User: The target is Response regulator receiver domain-containing protein, from Pseudoduganella.

Target sequence: MTLPLPRILVVDDNRDAADILAELLTLHGMTARAVYGGAEAIAFAALYEPHLVLLDLGMPEVDGYAVARALRSQPGNQPYIVALTAWDDVATQVRVREAGFNRHVAKPSSLPAILRIIGEHAKVAPDGARAEEPAAPPGGQPPVAG

Starting minibinder: SRRERRRRERERRRRMEQIEEYYDFDARRQAAEERGPDSADLALSEEEEEYMERMLARLKRLLRAR

Advisor: All structures and binding outcomes here are computed predictions, with no measurements behind them.

User: In the first trial, what do the binder substitutions M16H, I19A and L63R do to binding?

Advisor: They weaken predicted binding. On the binder's first helix, M16 rests against target L27 and H28, and I19 against target L24. On the second, L63 meets target E23. The variant has no reliable pose. Alanine may leave target L24 poorly covered, but the three effects cannot be separated. The starting design remains the parent, the best so far, on which the next trial builds.

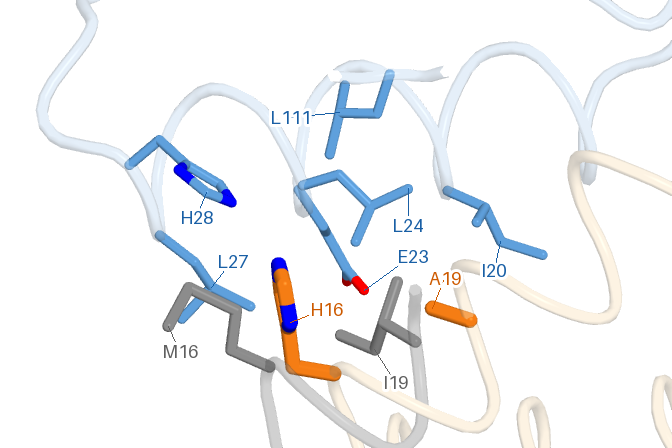
M16H and I19A near target L24, L27 and H28, with old side chains gray, new ones orange and target residues blue. Only one of the repeated predictions is pictured each time, with dashes for its possible hydrogen bonds; the description keeps to bonds found in a majority of the models.

User: What is the expected affinity change with Y23A, R28P and A65E?

Advisor: A decrease. Binder Y23, on the first helix, lies against target L21, L24 and L111 and hydrogen-bonds to the S109 backbone, while binder R28 and A65 contribute little contact. No convincing complex forms in the prediction, plausibly because alanine removes the ring from that hydrophobic patch or proline disrupts the helix.

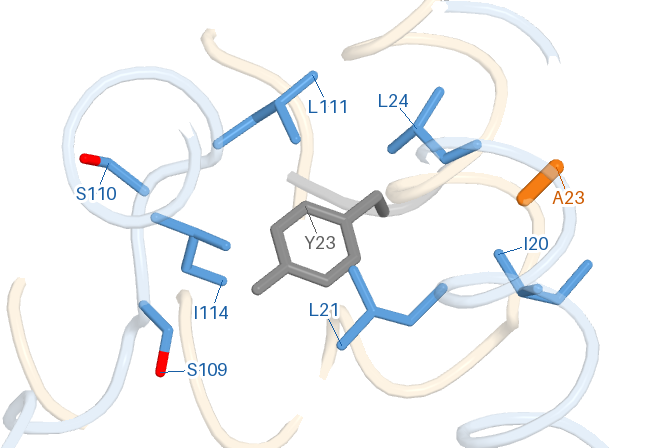
Y23A overlaid on the parent's pose, near target L21, L24, S109 and L111.

User: Is the effect of Y23Q, R35Y and R66W on affinity enhancing, neutral or detrimental?

Advisor: Detrimental, by prediction, and the variant's placement is uncertain. Glutamine offers the target's leucines a polar amide in place of a ring. Tyrosine probably cannot reproduce the hydrogen bonds from first-helix R35 to the backbone of target A86 and K107. The binder's terminal R66 only grazes target D19.

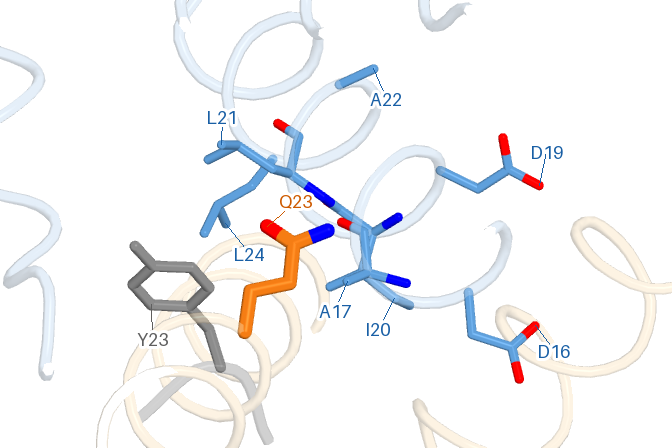
Y23Q overlaid on the parent's pose, near target I20, L21 and L24.

User: Do E20D and Y23K help or hurt?

Advisor: They hurt modelled binding. Binder E20, on the first helix, touches target L24 and L111 and hydrogen-bonds to H28. The shorter aspartate may not reach, and lysine would bring a charge among the target's leucines. Without a dependable pose, both explanations are inferences.

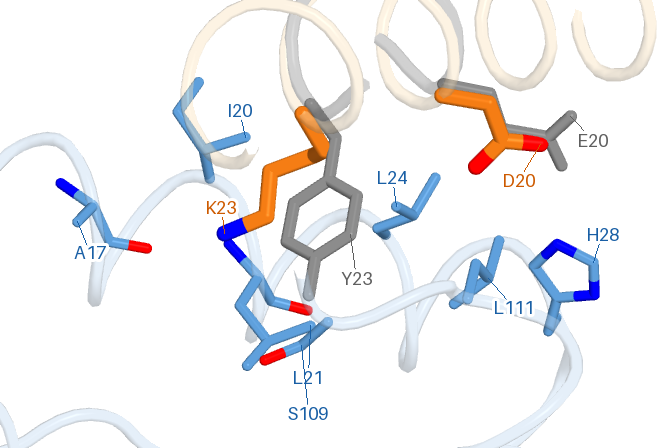
Y23K and E20D overlaid on the parent's pose, near target L21, L24, H28 and L111.

User: Is the variant with Y23F, Y51R and M55L going to bind worse?

Advisor: Yes, it is predicted to. Phenylalanine keeps the ring but lacks the hydroxyl that bonds to target S109. Binder Y51 and M55, on the second helix, make no lasting target contact, though replacing them could affect the fold. No clear pose emerges to show which change matters.

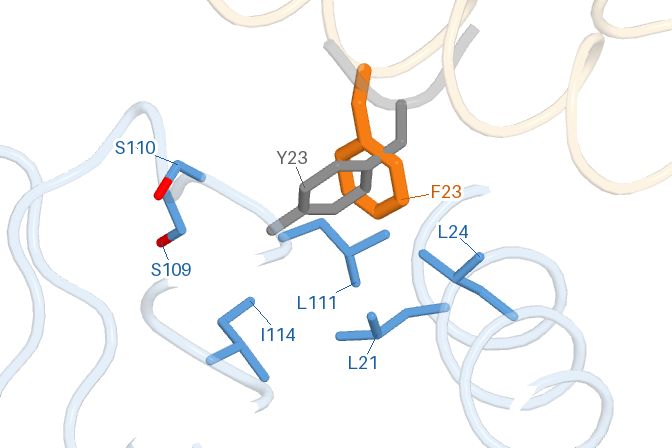
Y23F near target L21, L24, S109 and L111.

User: What does Y23F do to binding when paired with R66N?

Advisor: The pair weakens predicted binding and leaves the pose unresolved. Since binder R66 hardly engages the target, the lost hydrogen bond to target S109 is the likelier cause in this parent, although Y23F is not tested alone.

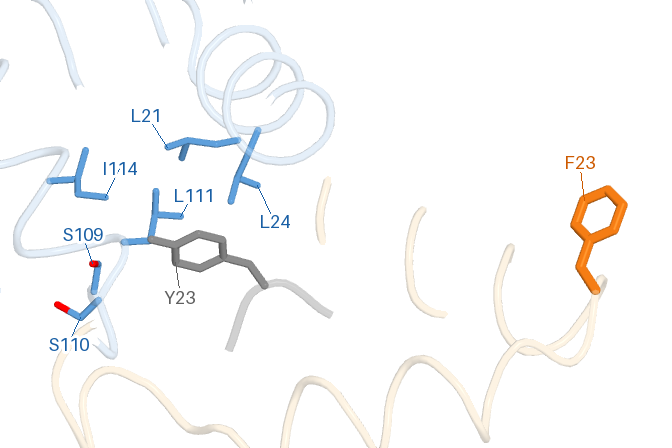
Y23F overlaid on the parent's pose, near target S109, S110 and L111.

User: How is affinity expected to change with E20Y, R28E and E34D?

Advisor: It is expected to fall. All three sit on the first helix, where E34 touches target A86 and forms a salt bridge with K107. Aspartate keeps the charge with less reach, and a bulky tyrosine may not fit where binder E20 bonds to target H28. The variant cannot be placed well enough to check either idea.

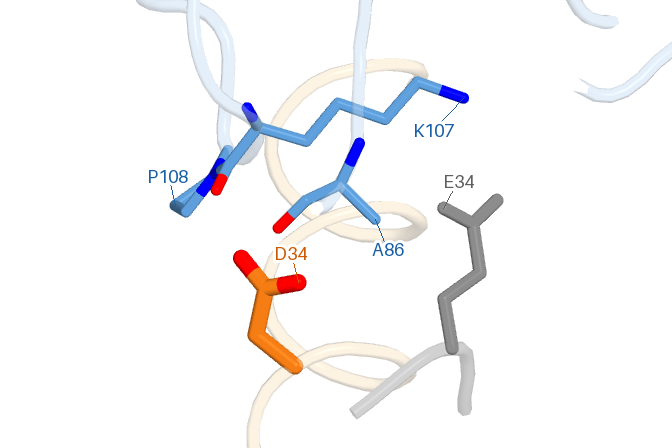
E34D overlaid on the parent's pose, near target A86, K107 and P108.

User: How would you classify R15S, L42F and L56N: enhancing, neutral or detrimental?

Advisor: Detrimental to computed affinity, with no settled pose. Binder L56, on the second helix, leans on target D16, and asparagine is less suited to both packing and helix formation. Binder R15 has no stable contact and loop residue L42 only brushes target P108, so the contacts explain little.

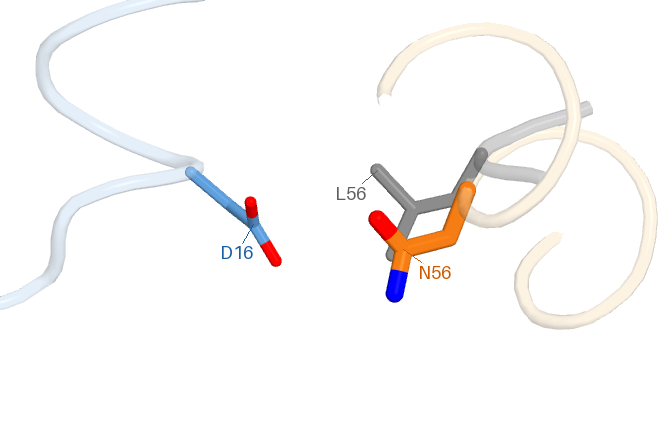
L56N overlaid on the parent's pose, beside target D16.

User: Does combining M16H with A27Q help or hurt?

Advisor: It helps predicted binding greatly, and this variant becomes the parent. On the first helix, H16 keeps methionine's packing against target L27 and H28 and adds a hydrogen bond to H28. Binder Q27 still touches target P108, as alanine does, but also hydrogen-bonds to S109 and its backbone. Nearby, binder Y23 trades packing on target S109 for another hydrogen bond to it and contact with S110. Adding polar bonds while preserving packing probably explains the gain, though neither substitution can take sole credit.

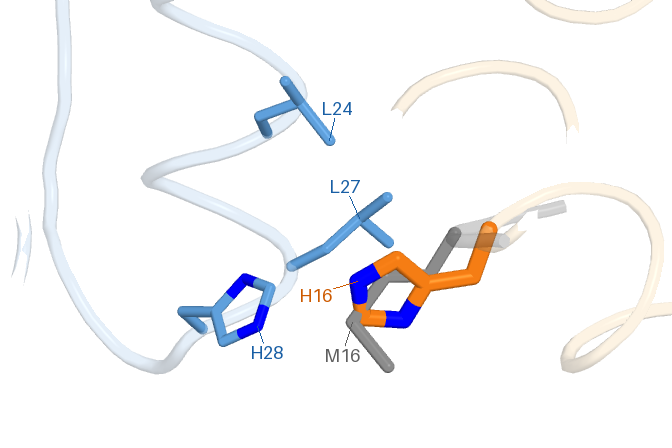
M16H near target L24, L27 and H28.

User: Will adding R14E, R35K and L63R make it bind worse?

Advisor: No, better according to the prediction, so all three carry forward into the parent. On the second helix, R63 replaces leucine's packing against target E23 with a salt bridge, a natural match for an acidic residue. Binder R15 also gains a bridge to that glutamate, and binder I19 now touches it. Binder K35 keeps arginine's packing against target A86 and W87, while position 14 stays off the interface. Charge pairing around target E23 is a plausible source of the improvement.

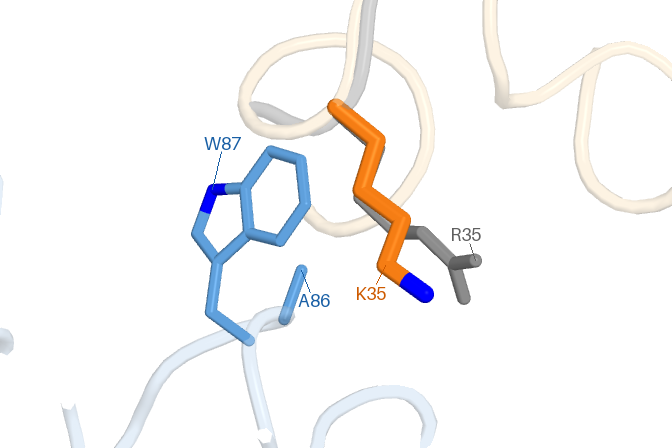
R35K beside target A86 and W87.

User: What do E34M, K60E and R63Q do to binding?

Advisor: They weaken predicted binding severely, leaving no trustworthy pose. Each removes a salt bridge: binder E34 pairs with target K107, and second-helix K60 and R63 pair with target D16 and E23. Glutamate at binder position 60 may also repel its former partner.

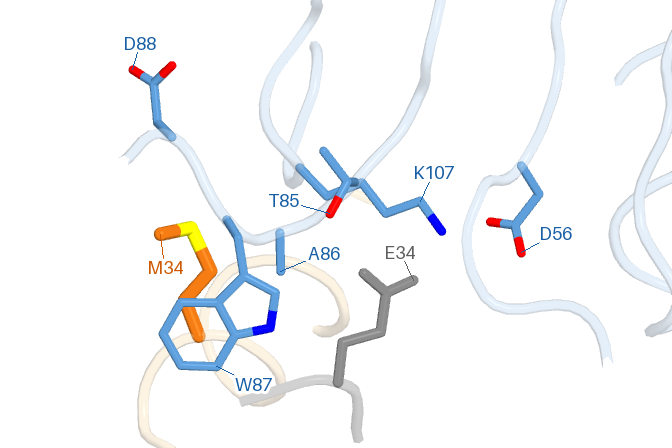
E34M overlaid on the parent's pose, near target D56, A86, W87 and K107.

User: What affinity change is expected from I19N and E34I?

Advisor: A large decrease. Binder I19 covers target E23 and L24, a role that polar asparagine probably fills poorly. Binder E34 sits near the like-charged target D56, but isoleucine relieves that at the cost of the salt bridge to K107 and the hydrogen bond to the A86 backbone. The variant's own contacts are uncertain.

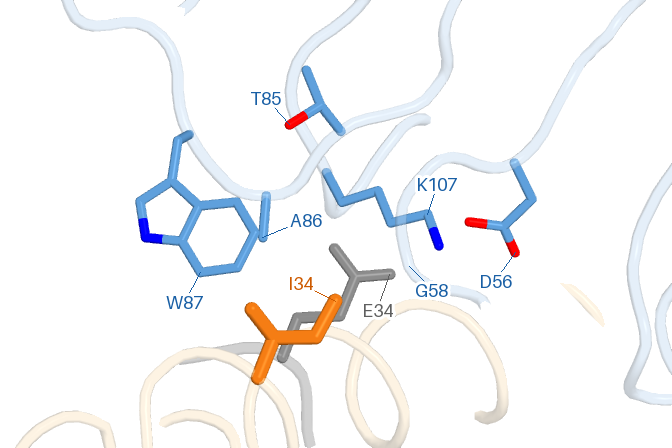
E34I near target D56, A86, W87 and K107.

User: Are I19E, E20H and Q30A together enhancing, neutral or detrimental?

Advisor: Strongly detrimental in the prediction, with no credible docking. These first-helix substitutions put a charge beside target L24, replace the glutamate that bonds to target H28, and remove the amide that bonds to target K107. Any of them could contribute.

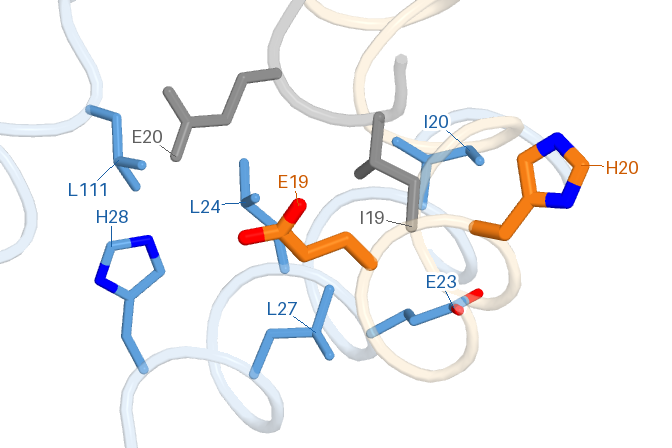
I19E and E20H overlaid on the parent's pose, near target E23, L24, H28 and L111.

User: Do Y22F and A31G help or hurt?

Advisor: They hurt modelled binding badly. On the first helix, F22 preserves tyrosine's contact with target I20. Binder A31 sits against target K107, whereas G31 only skims A86 and K107. Losing the methyl group and loosening the helix with glycine may explain the drop, but a role for the missing tyrosine hydroxyl cannot be excluded.

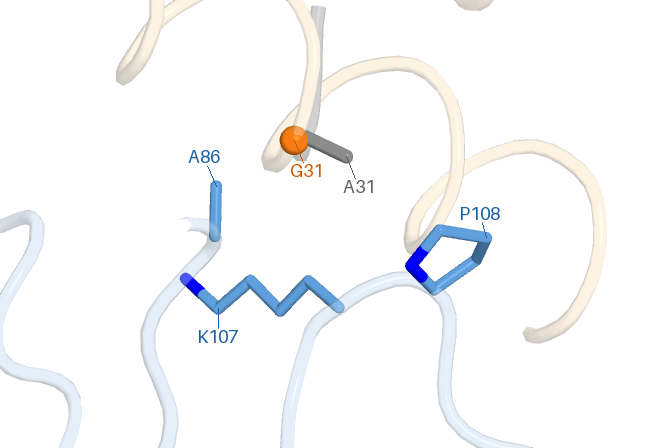
A31G near target A86, K107 and P108.

User: Is the variant with Y22S and K60S going to bind worse?

Advisor: Yes, far worse by prediction, and it finds no definite pose. Serine is probably too small to replace binder Y22 against target I20, and it cannot supply the charge that binder K60 offers target D16. Both helices stand to lose a hold.

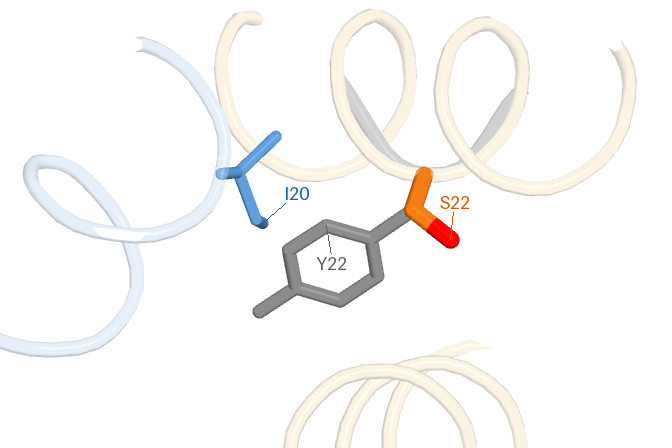
Y22S beside target I20.

User: What do Y22W, Y23F and Q30S do to binding?

Advisor: They strengthen predicted binding, and this variant becomes the parent. On the first helix, the larger W22 extends from target I20 onto D16 and A17. Binder F23 gives up tyrosine's hydrogen bonds to target S109, keeps its packing and adds I114. Binder S30 retains glutamine's hydrogen bond and packing with target K107. Some hydrogen bonds elsewhere disappear, including that from binder E20 to target H28, so broader packing seems to compensate. Y23F may be acceptable here, unlike earlier, because binder Q27 now holds the target's S109 backbone.

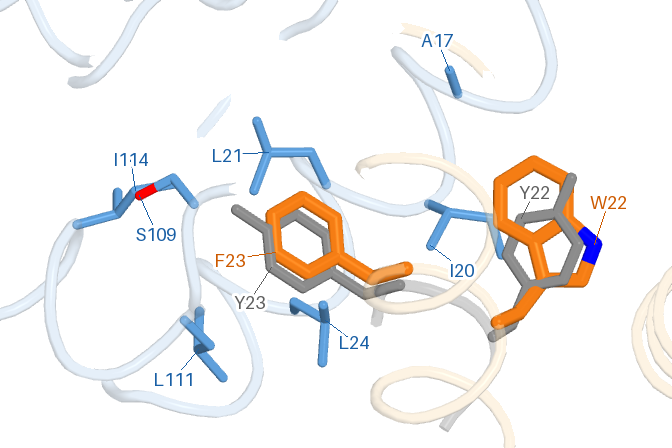
Y23F and Y22W near target A17, I20, L21, L24, L111 and I114.

User: What is the expected affinity change for E17A, I19G and L59I?

Advisor: A steep decrease, with no reliable pose. Binder E17 has no regular target contact, and second-helix L59 scarcely reaches target I20. That points tentatively to I19G, which removes the side chain covering target E23 and L24 and may destabilize the first helix.

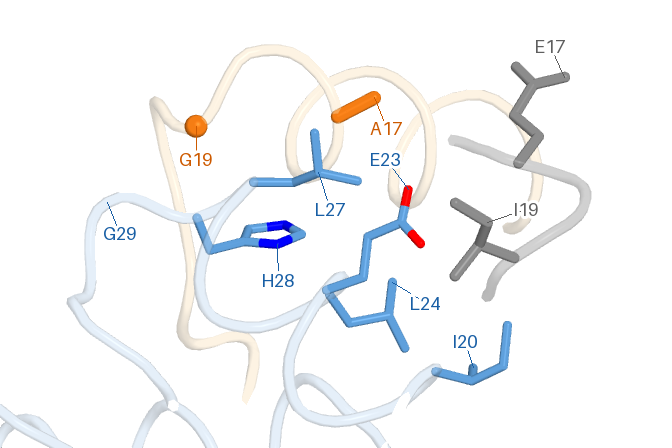
I19G and E17A overlaid on the parent's pose, near target E23, L24 and L27.

User: How do E20H, R28Y and L42N classify: enhancing, neutral or detrimental?

Advisor: Highly detrimental to predicted affinity. In this parent, binder E20 touches target L111, while first-helix R28 and loop residue L42 both rest on target P108. Rigid rings may fit poorly in place of flexible chains, and asparagine offers less nonpolar surface than leucine. The pose is too uncertain to distinguish these effects.

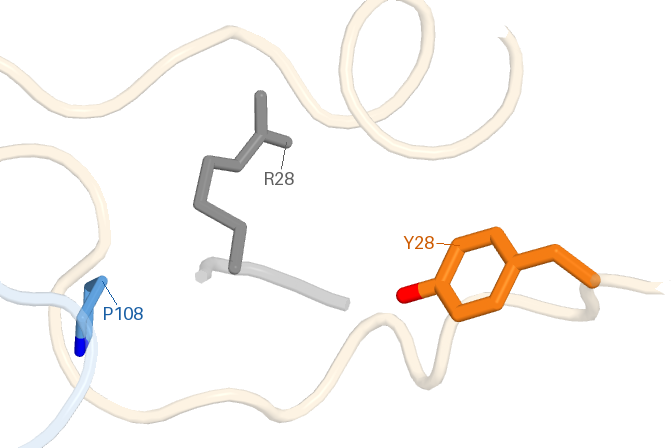
R28Y overlaid on the parent's pose, beside target P108.

User: Which design is best overall?

Advisor: The current parent, carrying R14E, M16H, Y22W, Y23F, A27Q, Q30S, R35K and L63R. It is predicted to bind far better than the start, with a confidently modelled interface.

Final sequence: SRRERRRRERERRERHEQIEEWFDFDQRRSAAEEKGPDSADLALSEEEEEYMERMLARLKRLRRAR

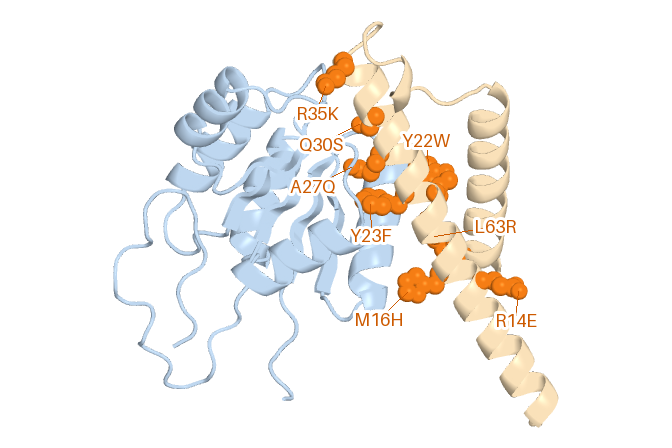
The final complex, with the target pale blue, the binder pale orange and side chains that differ from the start as orange spheres.

User: What does this target want from a binder?

Advisor: The predictions favor a helix with a hydrophobic center: isoleucine at binder position 19 against target L24, a broad aromatic at 22 over target A17 and I20, and another ring at 23 among target L21, L24, L111 and I114. Flanking it, they favor histidine at binder position 16 against target L27 and H28, and glutamine at 27 to reach the target's S109 backbone.

Around target K107, they favor a hydrogen-bonding side chain at binder position 30, alanine at 31 and glutamate at 34, with a long side chain at 35 against target A86 and W87. Positive charges at binder positions 15 and 63 suit target E23, and one at 60 suits target D16.

Since every trial combines substitutions, these preferences are inferred. The predictions argue against small or polar residues at binder position 19, losing the rings at 22 and 23, replacing the glutamates at 20 and 34, removing salt bridges, and putting glycine or proline into the first helix.